A binder at this site on a LexA family protein from Enterobacteriaceae has to satisfy two kinds of chemistry side by side. The target's P84, L131 and I132 offer nonpolar surface, while the acidic E27 and D81 and several stretches of backbone offer polar groups. Covering the first kind releases water favorably, but covering the second is costly unless the binder replaces the hydrogen bonds that water supplied.

Target sequence: AEFEGKLVTNMRRVPVISWVQAGQFTECRAAEVFSEVDKWVDTSLKIGDNSFALEVKGDSMTNPNGLPTIPEGATVIVDPDAEPRHGKIVIARLDGTNEATVKKLVIDGPQKFLVPLNPRYPNIPINGNCLIIGVVKGVHYEL

The binder is a nanobody, with the starting sequence: DVQLQASGGGSVQAGGSLRLSCVASQNISSFNRLGWYRQVPGSQRERVALIFYEIPNYAGSVEGRFTISRDNAKNSIYLQMNNLKPEDSAVYYCRASGKGSYWGQGTQVTVSS

In silico complex, binder last:
Amino acid sequence: AEFEGKLVTNMRRVPVISWVQAGQFTECRAAEVFSEVDKWVDTSLKIGDNSFALEVKGDSMTNPNGLPTIPEGATVIVDPDAEPRHGKIVIARLDGTNEATVKKLVIDGPQKFLVPLNPRYPNIPINGNCLIIGVVKGVHYEL
Amino acid sequence: DVQLQASGGGSVQAGGSLRLSCVASQNISSFNRLGWYRQVPGSQRERVALIFYEIPNYAGSVEGRFTISRDNAKNSIYLQMNNLKPEDSAVYYCRASGKGSYWGQGTQVTVSS
């Protein structure tokens, strides 16, 4: 069969930043955040130019009931320009804190929540009390 | 290129209200982050209120007193400021960001006791 298309693999490099840097991302210039980065991750995901990666700490996104799960040590690829819809995993910063956190965005009628995938952790109602930093577009981890 | 024009600043006594407006020269629906920042001379510009798509956020110092809103049909972003305090005195800047980042020229808010 005639085939006119050619597959083109587009690899992007995204910087791995700290959870503190993620928490300040919307207030800082990307150049300032990225200037001291010494670790990068390659991805073929379709992501915006301001995307970055975070290494997951702790087990709040470790789902004992199956999938999805984001275990400690996984790398999440975050697009700060993607739309935060119901069911998406988001990076957010809560009022009064300096570090970002990773949670599932749940929208139930007029109510919105940040929900850990680990049910041992509490849900957090969204009432203007958090800054959404970006949407997780992919999870990478090595066994 | 997008131009933002902020207005509605002025002088008011503590406890009063002001409504800031920011009109964009082009369609604001193309921006995913819309917000208001403020700056006092000698300090860094700080976030006051931000809408990321449909999710608002407020600085703790203005929570419950300020309300951000948008009107896409009028290409406008608003900040309703109630129960104003002297520490709210600053130059207020609107911002629109997404593929690019654009700032208004600012409007002065002065709150006297």

Residues are numbered sequentially along each chain, with no antibody numbering scheme. All structures and outcomes here are computed, not measured, and real binding may differ. Each round makes one edit to the parent sequence, the best design up to that point.

## Round 1: S101D

The edit is S101D, in the binder's CDR3, and predicted affinity is higher. Neither serine nor aspartate makes a steady contact with the target, so the contacts do not explain the gain. The added negative charge might act indirectly, perhaps on the shape of the loop. D101 joins the parent sequence.

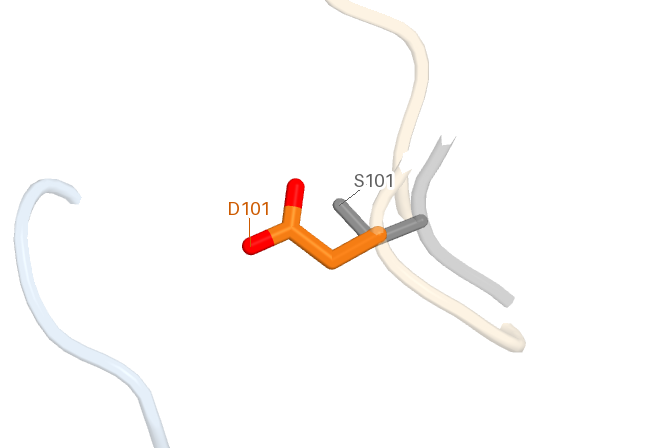
S101D is shown with the old side chain in gray and the new one in orange; target residues, blue in these close-ups, are too distant to be drawn here. Throughout, dashed lines are the polar contacts of just the one model drawn; the discussion ignores those that don't recur across predictions.

## Round 2: F52H

With F52H, in CDR2, predicted affinity is lower. Histidine rests against the target's P84 and I132, just as phenylalanine does, but its smaller, more polar ring is probably a poorer partner for these nonpolar side chains. Elsewhere, the binder's framework residue Y37 loses the packing it has with the target's E27 in the parent sequence.

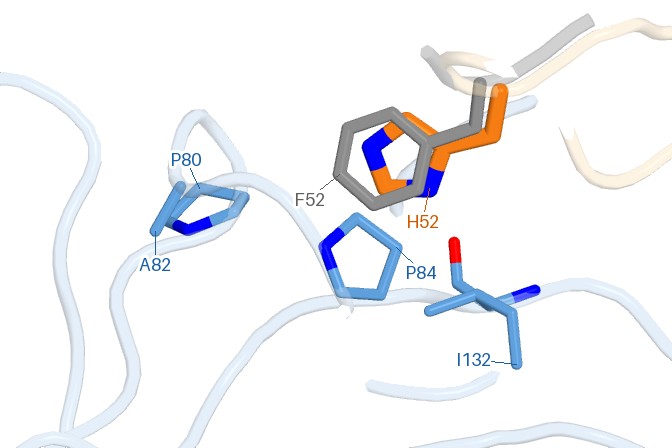
F52H beside the target's P80, A82, P84 and I132.

## Round 3: N32Y

Making N32Y in CDR1 sends predicted affinity much lower. Asparagine lies against the target's D81 and hydrogen bonds to both its side chain and its backbone. With tyrosine, the nanobody has no reliable placement on the target. A bulky ring probably cannot reproduce the short reach and bonding geometry of the amide.

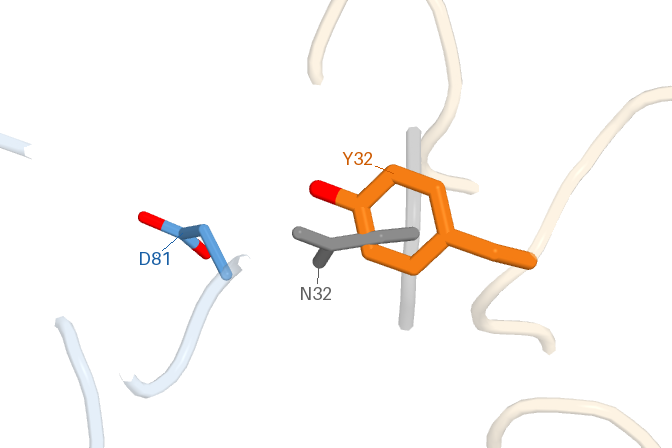
N32Y next to the target's D81.

## Round 4: R95S

R95S, in CDR3, gives lower predicted affinity. Arginine donates a hydrogen bond to the backbone of the target's T26, whereas serine, presumably too short, makes no lasting contact. The binder's Y37 also loses its hydrogen bond and packing with the target's E27.

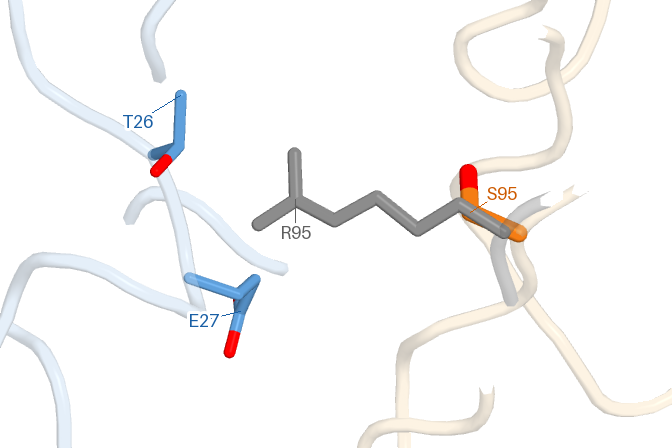
R95S with the target's T26 and E27.

## Round 5: R33G

After R33G, in CDR1, predicted affinity is far lower. Arginine hydrogen bonds to the target backbone at P80, I132 and I133, its guanidinium group carrying enough donors to bridge two separate stretches of chain. Glycine has no side chain to do this, and the modelled complex becomes uncertain.

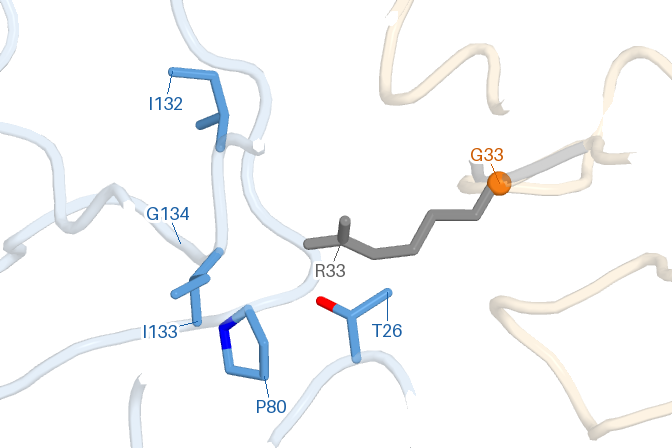
R33G, laid onto the parent's pose, with the target's T26, P80, I132, I133 and G134.

## Round 6: F52I

The CDR2 edit F52I leaves predicted affinity much lower. Phenylalanine spans the target's P84 and I132, but isoleucine reaches only I132. Since isoleucine is thoroughly nonpolar and fares worse than histidine, shape seems to matter here as well as hydrophobicity.

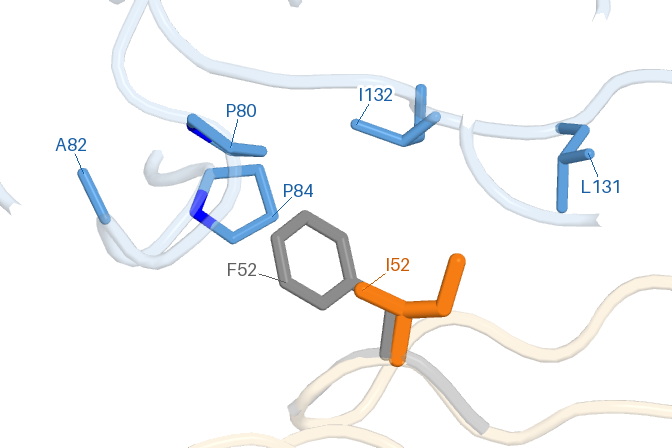
F52I among the target's P80, A82, P84, L131 and I132.

## Round 7: R33L

For R33L, predicted affinity is far lower. Leucine supplies bulk in CDR1, but its side chain cannot make arginine's hydrogen bonds to the target's P80, I132 and I133, and no dependable binding arrangement emerges. Together with glycine, this suggests that the position needs reach and donors, and that partly filling the space is not enough.

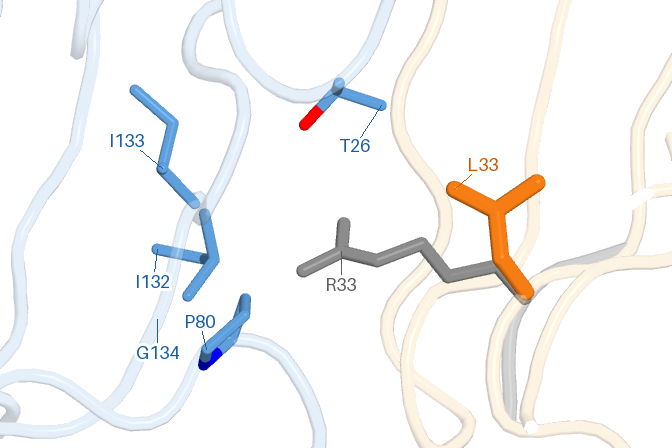
R33L, placed on the parent's pose, near the target's T26, P80, I132, I133 and G134.

## Round 8: Y53N

Y53N, in CDR2, makes predicted affinity much lower. Tyrosine hydrogen bonds to the backbone of the target's D81 while lying along A82, E83 and P84. With asparagine, the binder's position is unresolved. The amide can form hydrogen bonds, but probably lacks the length and broad face to do both jobs.

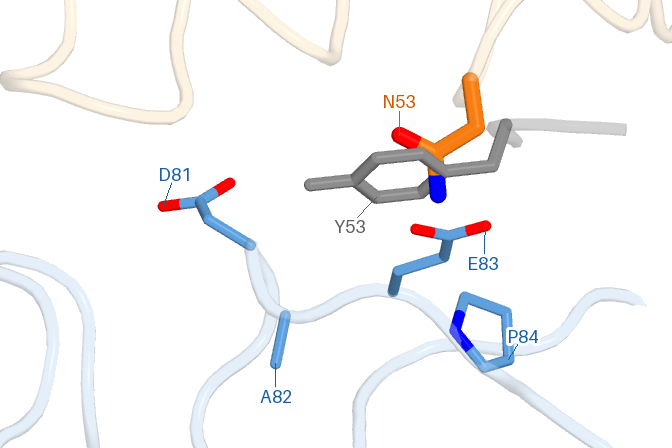
Y53N alongside the target's D81, A82, E83 and P84.

## Round 9: R95I

With R95I, predicted affinity comes out lower. Isoleucine has no side-chain donor to replace arginine's bond to the backbone of the target's T26, and it finds no other steady contact. The binder's Y37 keeps its contacts this time, which points to the loss of arginine itself as a cost.

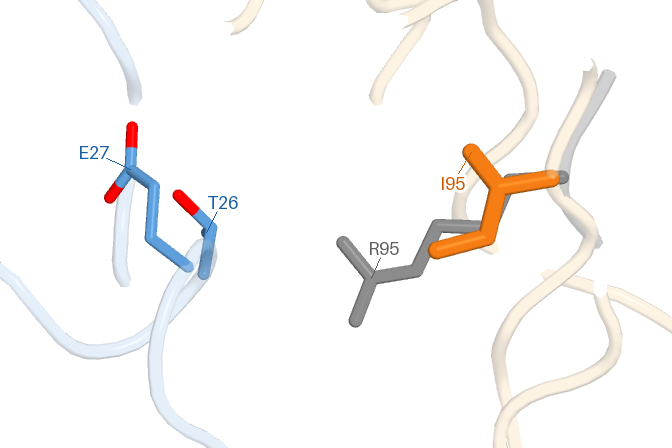
R95I near the target's T26 and E27.

## Round 10: Y58R

The edit Y58R, in CDR2, yields far lower predicted affinity. Tyrosine's link to the target's G128 is a hydrogen bond between the two backbones, which arginine could in principle keep, yet the variant cannot be placed with confidence. That contact alone does not explain the result. The aromatic ring may support the local backbone shape, or the positive charge may be unwelcome.

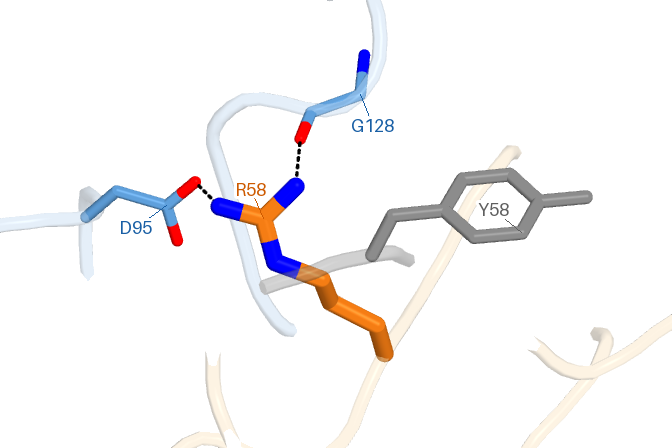
Y58R with the target's D95 and G128.

## Round 11: F52L

When F52L is made, predicted affinity is much lower. Leucine still touches the target's P84 and I132, but other contacts shift. The binder's R47 trades its salt bridge with the target's E27 for one with D95, and the binder's G98 gains a backbone hydrogen bond to the target's N50. Both aliphatic replacements fare worse than histidine, suggesting that a flat ring helps seat the nanobody.

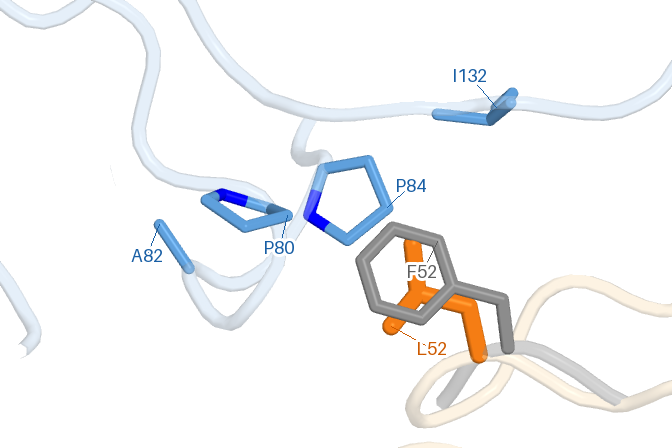
F52L against the target's P80, A82, P84 and I132.

## Round 12: R95H

R95H takes predicted affinity far lower. Histidine is shorter than arginine and mostly uncharged at neutral pH, and it neither keeps the bond to the target's T26 nor gains another partner. The binder's Y37 loses its hold on the target's E27. Serine causes the same losses, so the contacts do not explain the larger penalty.

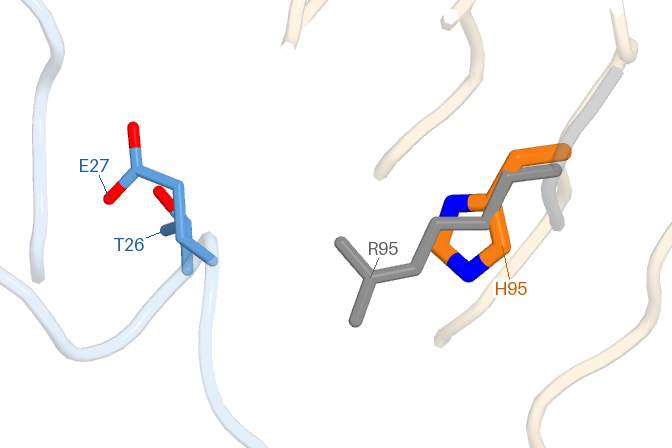
R95H beside the target's T26 and E27.

## Round 13: R95Q

Under R95Q, predicted affinity is much lower. Glutamine has donors, yet makes no persistent contact in place of arginine's bond to the target's T26. The binder's Y37 leaves the target's E27 and bonds to the T26 backbone itself, evidently without making up the loss. Every replacement tried at 95 misses T26, suggesting that arginine's length and guanidinium group both matter.

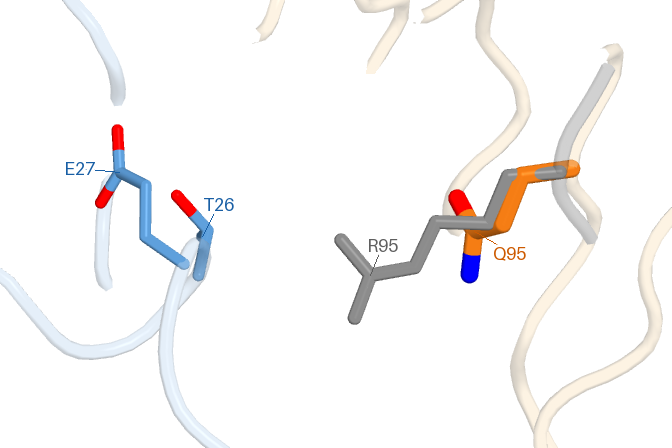
R95Q close to the target's T26 and E27.

## Round 14: Y53M

Y53M results in far lower predicted affinity. Methionine is long and nonpolar, but lacks both the ring that covers the target's A82, E83 and P84 and the hydroxyl suited to bonding with the D81 backbone. No trustworthy docked structure is obtained. Read with asparagine, this suggests that neither polarity nor hydrophobicity alone can stand in for tyrosine.

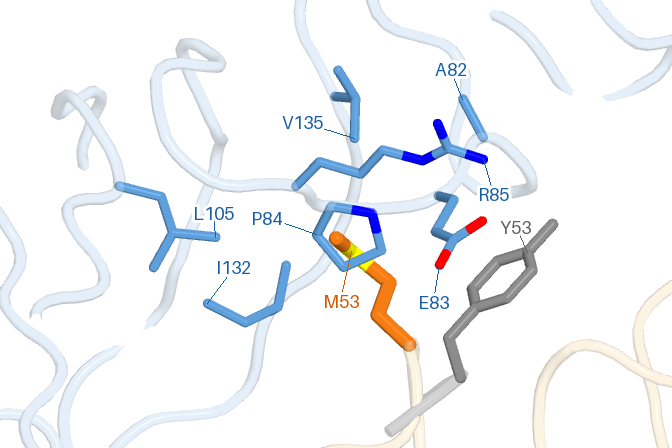
Y53M, overlaid on the parent's pose, with the target's A82, E83, P84, R85, L105, I132 and V135.

## Round 15: N57S

With N57S, in CDR2, predicted affinity is higher. Asparagine hydrogen bonds to the backbone of the target's G128 and C130 and packs against C130 and L131; serine keeps only the L131 contact. Around it, however, the binder's R47 now touches L131, its Y58 settles against G128, and its G60 forms a backbone hydrogen bond to the target's D95.

The smaller side chain may let this edge of the binder sit closer, outweighing both its own lost bonds and the loss of the binder's Y37 contacts with the target's E27. S57 joins the parent sequence.

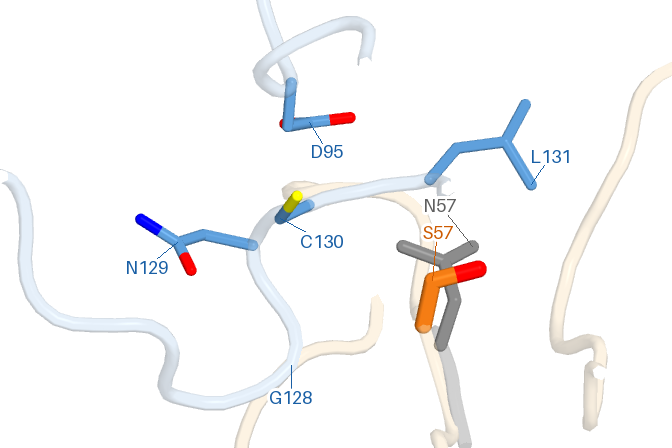
N57S with the target's D95, G128, N129, C130 and L131.

## Round 16: I55G

The CDR2 edit I55G brings predicted affinity far lower. Isoleucine packs against the target's P84, K112 and I132, and with glycine the binding orientation is uncertain. Removing the side chain probably leaves a gap over this largely nonpolar patch and may also loosen the loop.

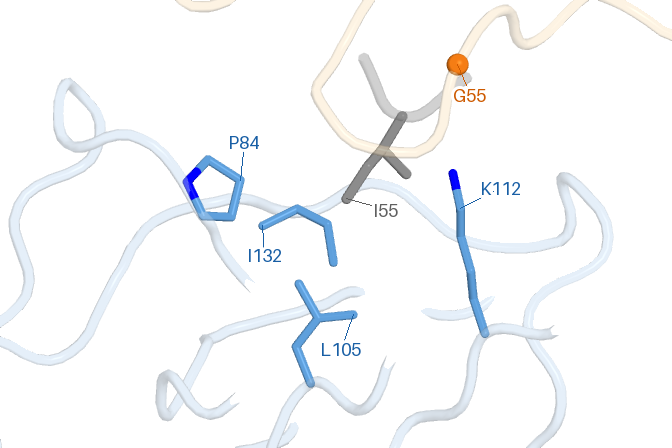
I55G among the target's P84, L105, K112 and I132.

## What this target wants

The best design carries S101D and N57S. Its predicted affinity is much higher than that of the starting nanobody, and its interface is modelled with confidence.

Final sequence: DVQLQASGGGSVQAGGSLRLSCVASQNISSFNRLGWYRQVPGSQRERVALIFYEIPSYAGSVEGRFTISRDNAKNSIYLQMNNLKPEDSAVYYCRASGKGDYWGQGTQVTVSS

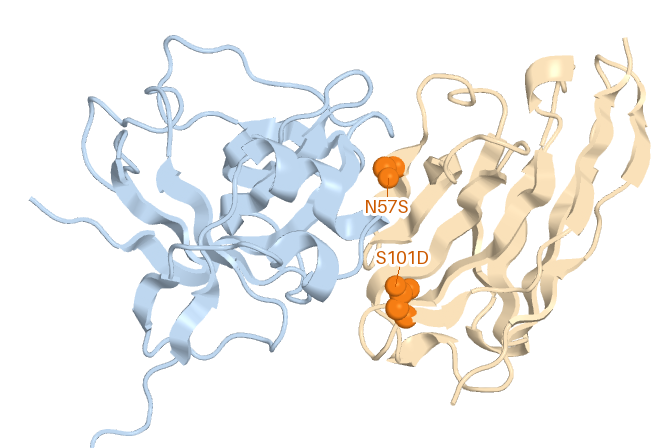
The final complex, with the target in pale blue, the binder in pale orange and the side chains that differ from the start as orange spheres.

The predictions favor well-placed donors facing the target's backbone. The binder's R33 reaches P80, I132 and I133, its R95 reaches T26, and its compact N32 engages D81. Over the target's P84 and I132, they favor a nonpolar aromatic ring at binder position 52 and hydrophobic bulk at 55, with tyrosine at 53 combining packing and a hydrogen bond.

Near the target's G128 and L131, the preference is for keeping the binder's Y58 and for a small serine at 57. Aspartate is favored over serine at 101, for reasons the contacts leave open. The binder's R47 forms a salt bridge with the target's E27 but also sits near the like-charged R93, and its contribution is untested.

The changes to avoid, according to these predictions, are replacing the arginine at 33 or 95, giving up the ring at 52, 53 or 58, crowding 32 and stripping the side chain from 55.